Student: Which surface of the target does this binder cover? The target is a putative quinol monooxygenase from Rheinheimera, perhaps only one domain of it, and the binder is a nanobody. Both are numbered straight along the chains shown here.
Target: MLTLVAEIVAEPGVAKQLKPLLEQLVGLTRKEYGCISYELYQESETHFLMFEEWLDQAALDKHMASVHFAEFNAAATQSNLLQQVKIRYLSRLN
Starting binder: DVQLQASGGGSVQAGGSLRLSCVASQNINRNFPIGWYRQVPGSQRERVALIVPGDGSYAGSVEGRFTISRDNAKNSIYLQMNNLKPEDSAVYYCRADFYETYWGQGTQVTVSS

Computed backbone of the complex, before any changes:
Amino acid sequence: MLTLVAEIVAEPGVAKQLKPLLEQLVGLTRKEYGCISYELYQESETHFLMFEEWLDQAALDKHMASVHFAEFNAAATQSNLLQQVKIRYLSRLN
Amino acid sequence: DVQLQASGGGSVQAGGSLRLSCVASQNINRNFPIGWYRQVPGSQRERVALIVPGDGSYAGSVEGRFTISRDNAKNSIYLQMNNLKPEDSAVYYCRADFYETYWGQGTQVTVSS
């Protein structure tokens, strides 16, 4: 099982535009085979976190190649909404 | 992990041309956005060109003069810069969003009047 957090930083002043795109991505991603958890959090006005659990690397690779991820990524980038995305991989201790 | 290496910068007189290249360490998926940004000291980075599936887009200040392109077989992204102006002097960075954000290390472009 893969566990990760995606740290998603919005450009200044556009978090309200980014949030609905992220919520749509959540809804579509939760339907994927091998998606165990896909939970959106907001840490501050511009900082979002996506907590993700995937069955294995193949499930994550398929998500990254999916049409709905590509559509989210294109829309968010075209409108200049994303300052940065950083991935942190986690190991469960219990 | 994806590494981006930018090159092709240099010094040129106003009206001249340069071609920037950015080589990725892994296959560049044509479904991922790729762009070029520039920065002068003391300013925020400015996006000058973006390519998404389909078409390229440009900042108004460079439209008609700059062309972004991608060659997926060579894992490469290009910025053709024509009719360069002193205002185009900056460090140029390529960026790719391949699940997380990756930046090239930058290449200096200097345009003298």

Tutor: It covers one helical face and the strand and loop beside it. The helical part offers greasy Met64 and Phe69, then more polar Asn73, Thr77 and Gln78. The loop brings Asn80 and Leu82, and the strand runs from Gln83 to Ile87. In the binder, CDR1 and CDR2 lie mostly over the helical part, while CDR3 reaches along the strand. There, the binder's Thr101 pairs backbone to backbone with the target's Val85. Everything we discuss, poses and outcomes alike, is computed; nothing has been measured at the bench.

Student: Step one is P33E/F98G, one change in CDR1 and one in CDR3. Does it leave the predicted binding intact?

Tutor: No, it is predicted to impair binding badly, so the starting design stays the reference. Pro33 rested against the target's Asn73 and Thr77, and Phe98 only grazed Met64. With Glu33 and Gly98, the model finds no pose it can trust. Putting a charge at 33 while removing an aromatic ring at 98 may be too much together, but the two effects can't be separated.

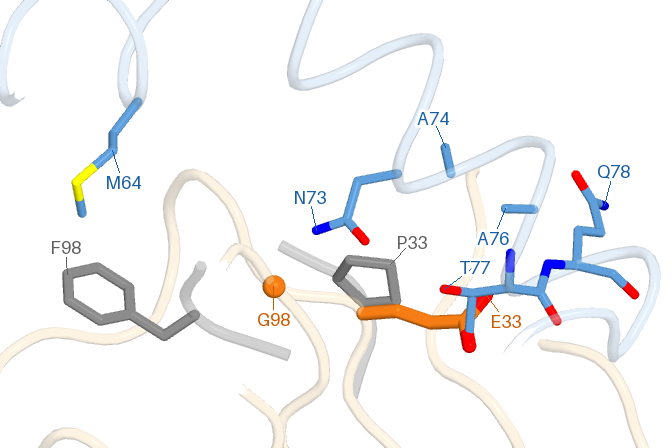
Close-up of P33E/F98G laid onto the earlier design's pose, near target residues Met64, Asn73, Ala74, Ala76, Thr77 and Gln78; old side chains are gray, new ones orange and target residues blue. Only one of the repeated predictions is pictured each time, with dashes for its possible hydrogen bonds; the description keeps to bonds found in a majority of the models.

Student: Step two is S57Q/T101I, in CDR2 and CDR3. What does it do to the predicted strength of the complex?

Tutor: It strengthens it, by prediction, and both changes carry forward into the reference. Ser57 had no lasting contact, whereas Gln57 hydrogen-bonds to the target's Gln78. At 101, the threonine side chain's bond to the backbone of Val85 goes, but the backbone pairing with Val85 stays, and Ile101 now lies against Leu82, Gln84 and Val85. A greasier side chain plausibly suits Leu82 and Val85, though the gain belongs to the pair.

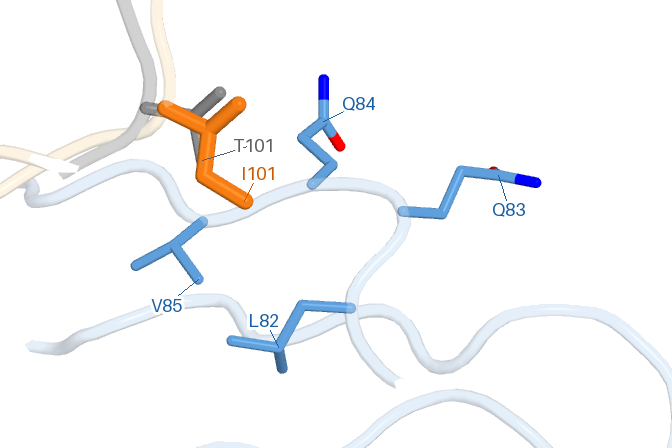
Close-up of T101I beside target residues Leu82, Gln83, Gln84 and Val85.

Student: Step three is D97G in CDR3. Does this variant show enhanced predicted affinity over the reference?

Tutor: No, it is predicted to be greatly diminished, and the reference stands. Asp97 had a hydrogen bond from its backbone to the target's Asn73 and another bond to Thr77. Gly97 keeps neither. Val52 and Phe98 pick up new contacts with Thr77, Phe69 and Phe72, but these don't make up for it. One likely reason is that glycine has no side chain and leaves the loop more flexible.

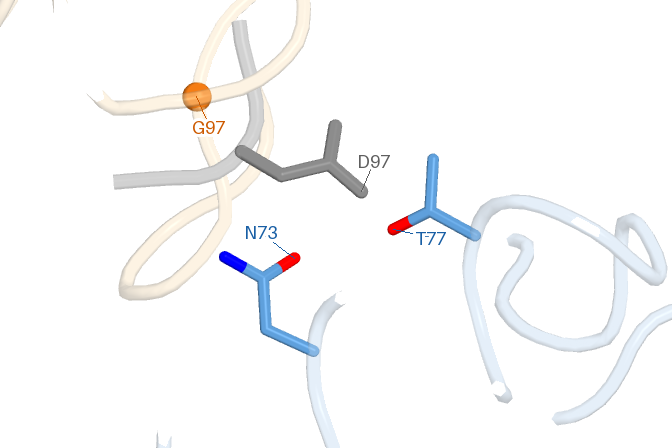
Close-up of D97G beside target residues Asn73 and Thr77.

Student: Step four is P33A/D97E, in CDR1 and CDR3. How would you rate it for predicted affinity: positive, negative or null?

Tutor: Negative, most likely, and by a wide margin, so neither change is kept. Ala33 just brushes Thr77, where Pro33 had also reached Asn73. Glu97 keeps the charge and the bond to Thr77 but loses the backbone bond to Asn73, and Val52 drops its contact with Ala74. The extra length of glutamate may disturb the loop, but with two changes at once that is only a guess.

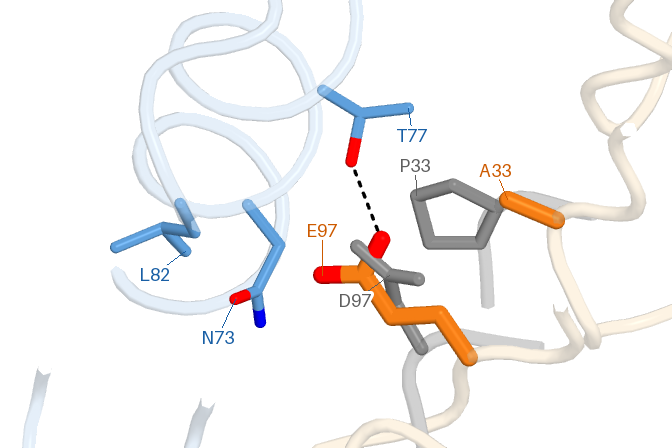
Close-up of P33A and D97E beside target residues Asn73, Thr77 and Leu82.

Student: Step five is L50S/V52P/Y99V, two changes in CDR2 and one in CDR3. Is it predicted to damage the interface?

Tutor: Yes, binding likely suffers severely, and the reference is unchanged. Before, Leu50 sat on the target's Thr77, Val52 on Ala74, and Tyr99 on Met64 and Ile87. Afterwards, the model can't place the binder reliably. Serine is smaller and more polar than leucine, which may cost some greasy contact, but nothing here shows which of the three does the harm.

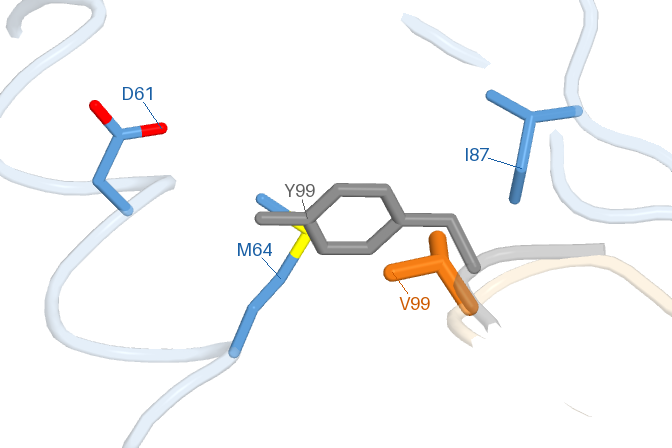
Close-up of Y99V beside target residues Asp61, Met64 and Ile87.

Student: Step six is P53N in CDR2. After this change, is the predicted binding going down?

Tutor: No, it is predicted to go up, and Asn53 joins the reference. The contacts don't explain why. Pro53 had no lasting contact, Asn53 only skims the target's Ala74, and Gln57 even loses its hydrogen bond to Gln78 in this model. Since this is a single change, the predicted gain does belong to it, but its cause stays open.

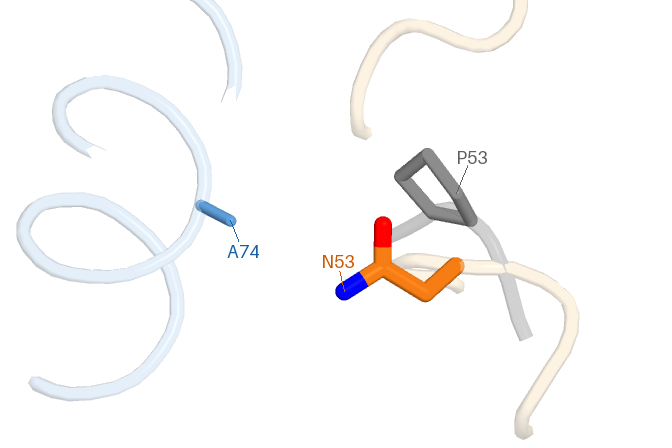
Close-up of P53N beside target residue Ala74.

Student: Step seven is P33A/V52L/Y99V, one change in each CDR. Does it leave the predicted binding intact?

Tutor: Yes, and it is predicted to improve it, so all three changes are carried forward. Ala33 makes only a light contact with Thr77. Leu52 stays on Ala74 but leaves Gln78. Tyr99 had hydrogen bonds to the target's Glu52 and His63; Val99 gives those up yet still covers Met64, Phe69 and Ile87. Elsewhere, Gln57 regains its bond to Gln78, Trp103 bonds to the backbone of Gln83, and Asp97 loses its bonds to Asn73 and Thr77. The small greasy valine plausibly suits its greasy neighbors, but the credit is shared.

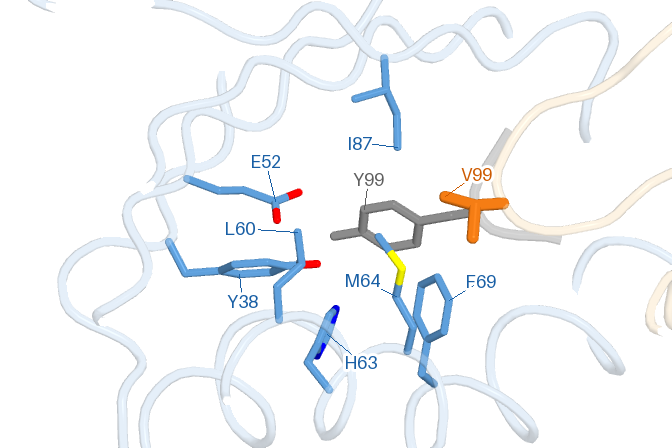
Close-up of Y99V beside target residues Tyr38, Glu52, Leu60, His63, Met64, Phe69 and Ile87.

Student: Step eight is I34L in CDR1. What does it do to the predicted strength of the complex?

Tutor: Nothing notable is expected, and Ile34 stays in the reference. Neither side chain has a lasting contact with the target. The swap also keeps size and greasiness nearly the same, which probably explains the flat result.

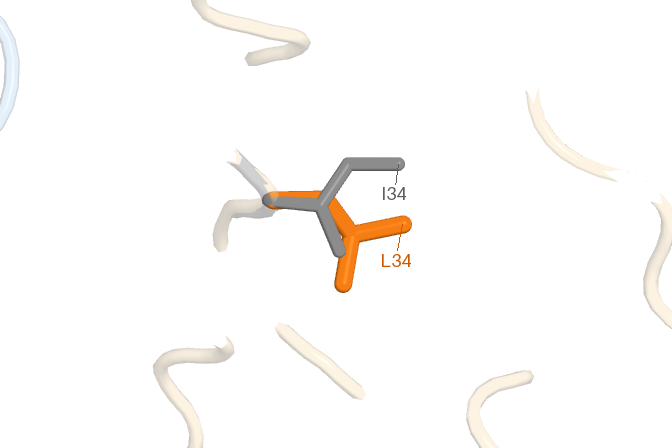
Close-up of I34L, with no target residue close enough to be drawn.

Student: Step nine is L50Y/R95L, in CDR2 and CDR3. Does this variant show enhanced predicted affinity over the reference?

Tutor: No, it is predicted to be far weaker, and it is set aside. Leu50 lay on the target's Thr77, and the side chain of Arg95 hydrogen-bonded to the backbone of Leu82. With both replaced, no dependable pose remains. A leucine side chain can't make arginine's hydrogen bond, which may matter, but the bulkier Tyr50 could be equally to blame.

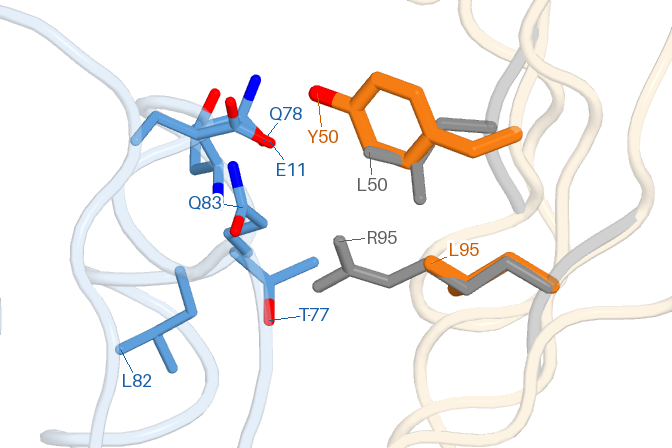
Close-up of L50Y and R95L laid onto the earlier design's pose, near target residues Glu11, Thr77, Gln78, Leu82 and Gln83.

Student: Step ten is I101Y in CDR3. Would you rate it positive, negative or null for predicted affinity?

Tutor: Negative, most likely, and strongly so; Ile101 stays. It lay against Leu82, Gln84 and Val85 and shared the backbone pairing with Val85. With Tyr101, the modelled complex loses its settled arrangement. Because this change stands alone, the predicted loss is its own. The likely reason is size: threonine and isoleucine are both accepted here, while tyrosine's ring is much larger.

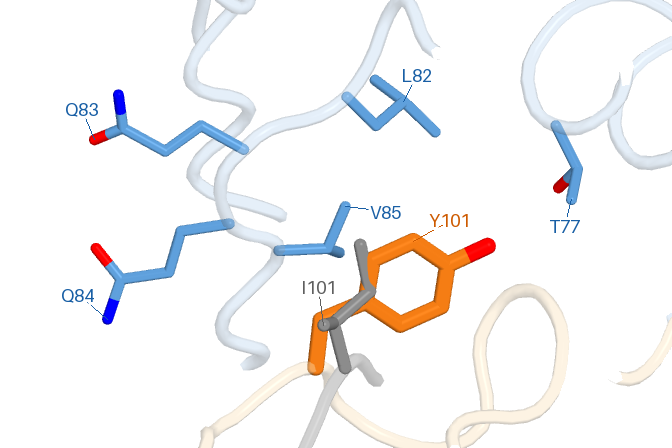
Close-up of I101Y beside target residues Thr77, Leu82, Gln83, Gln84 and Val85.

Student: Step eleven is F32H/L52I/Q57M, one change in CDR1 and two in CDR2. Is it predicted to damage the interface?

Tutor: Yes, binding likely suffers, though less drastically than in the worst cases, and the reference holds. Phe32 leaves Asn73, and His32 hydrogen-bonds to Thr77 instead. Ile52 moves from Ala74 to Thr77. Met57 can't replace the side-chain hydrogen bond from Gln57 to Gln78, a possible cost, but the three changes can't be told apart.

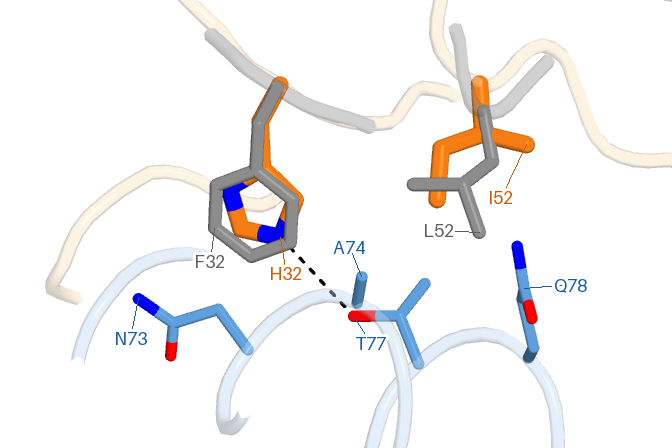
Close-up of F32H and L52I beside target residues Asn73, Ala74, Thr77 and Gln78.

Student: Step twelve is V99I in CDR3. After this change, is the predicted binding going down?

Tutor: No, it is expected to stay level, so Val99 remains. Ile99 touches the same Met64, Phe69 and Ile87. Both side chains are greasy and close in size, which probably accounts for the tie.

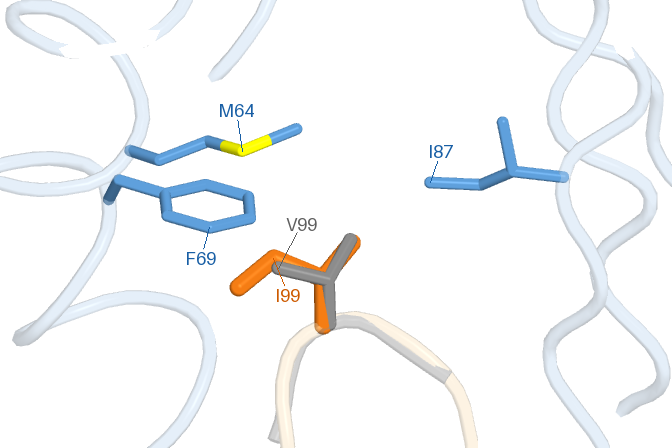
Close-up of V99I beside target residues Met64, Phe69 and Ile87.

Student: Step thirteen is V99W, at that same CDR3 position. Does it leave the predicted binding intact?

Tutor: Yes, essentially untouched by prediction, and the reference keeps Val99. Trp99 adds contacts with the target's Leu4, Leu60 and His63 and a hydrogen bond to Tyr89, all without a predicted gain. The contacts don't say why. It is a useful warning that more contacts need not mean stronger predicted binding.

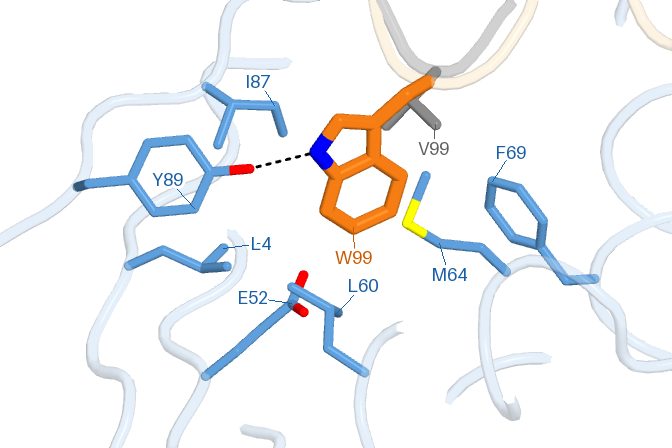
Close-up of V99W beside target residues Leu4, Glu52, Leu60, Met64, Phe69, Ile87 and Tyr89.

Student: Step fourteen is F32D/A33L, two neighbors in CDR1. What does it do to the predicted strength of the complex?

Tutor: It weakens it greatly, by prediction, and both changes are dropped. Phe32 rested on Asn73 and Ala33 lightly met Thr77; now no pose is convincing. Trading an aromatic ring for a negative charge is a plausible cause, but the larger Leu33 may share the blame.

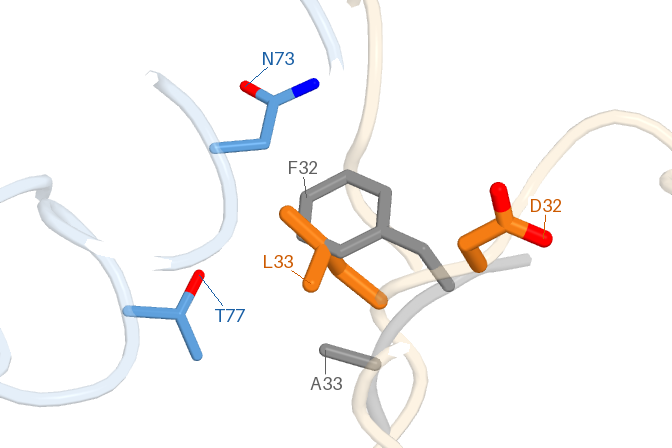
Close-up of F32D and A33L beside target residues Asn73 and Thr77.

Student: Step fifteen is D55K/D97Q, in CDR2 and CDR3. Does this variant show enhanced predicted affinity over the reference?

Tutor: No, it is predicted to be comparable, and the reference stays. Residue 55 has no lasting contact before or after, even with its charge reversed. Asp97 by now only grazes Thr77, while Gln97 hydrogen-bonds to it. Glutamine is polar and can still form such a bond, which may be why it is tolerated.

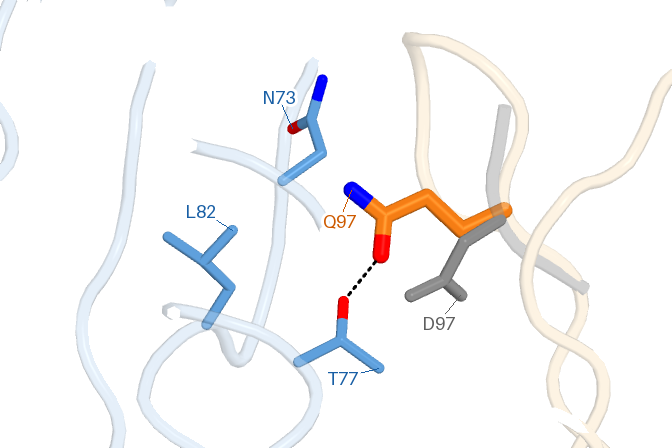
Close-up of D97Q beside target residues Asn73, Thr77 and Leu82.

Student: Step sixteen is N29D/F32Y/V99I, two changes in CDR1 and one in CDR3. How would you rate it for predicted affinity?

Tutor: Null, most likely, so nothing is carried forward. Residue 29 has no lasting contact either way. Tyr32 loses Phe32's contact with Asn73, and Ile99 keeps Met64 and Phe69 but not Ile87. Tyrosine is still aromatic, which may help it pass at 32.

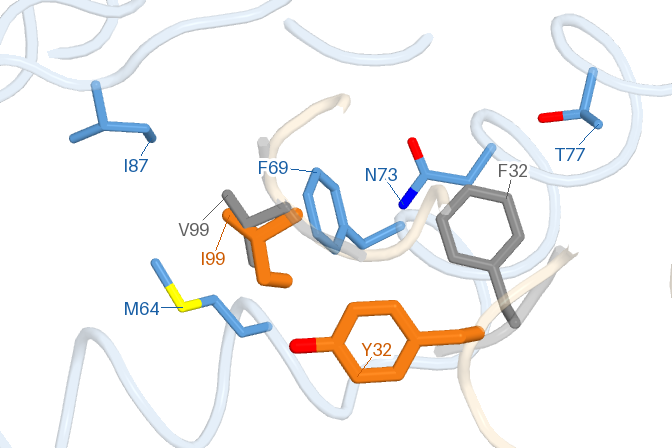
Close-up of F32Y and V99I beside target residues Met64, Phe69, Asn73, Thr77 and Ile87.

Student: So which design comes out on top, and what does this target want from a binder?

Tutor: The best is the reference set at step seven, predicted to be far better than the start. It carries P33A/V52L/P53N/S57Q/Y99V/T101I.
Final binder: DVQLQASGGGSVQAGGSLRLSCVASQNINRNFAIGWYRQVPGSQRERVALILNGDGQYAGSVEGRFTISRDNAKNSIYLQMNNLKPEDSAVYYCRADFVEIYWGQGTQVTVSS

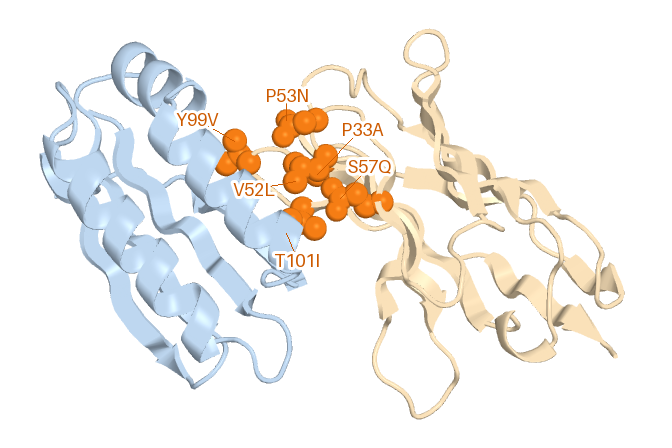
The whole final complex, with the target pale blue, the binder pale orange and the side chains that differ from the start shown as orange spheres.

Along the strand, the predictions favor a mid-sized side chain at 101: isoleucine, lying on Leu82 and Val85, and not tyrosine. Position 99 wants a greasy side chain against Met64, Phe69 and Ile87; valine, isoleucine and tryptophan score alike, so extra size buys nothing. Arg95, Arg47 and Glu100 bond through their side chains to the target's backbone. They look worth keeping, though 95 was changed only alongside 50, and the other two were never tested.

Over the helical part, keep Leu50 on Thr77, since serine and tyrosine there appear only in failed combinations. Leu52 and Gln57 belong to the best design, but their own shares are unproven. Asn53 helps by itself, for reasons the contacts don't show. At 32, an aromatic ring seems safer than aspartate or histidine. At 33, small alanine is in the best design, while glutamate and leucine appear only in failures. At 97, avoid glycine; a polar glutamine is tolerated. These are leanings of the predictions, and whether any of these designs really binds is still unknown.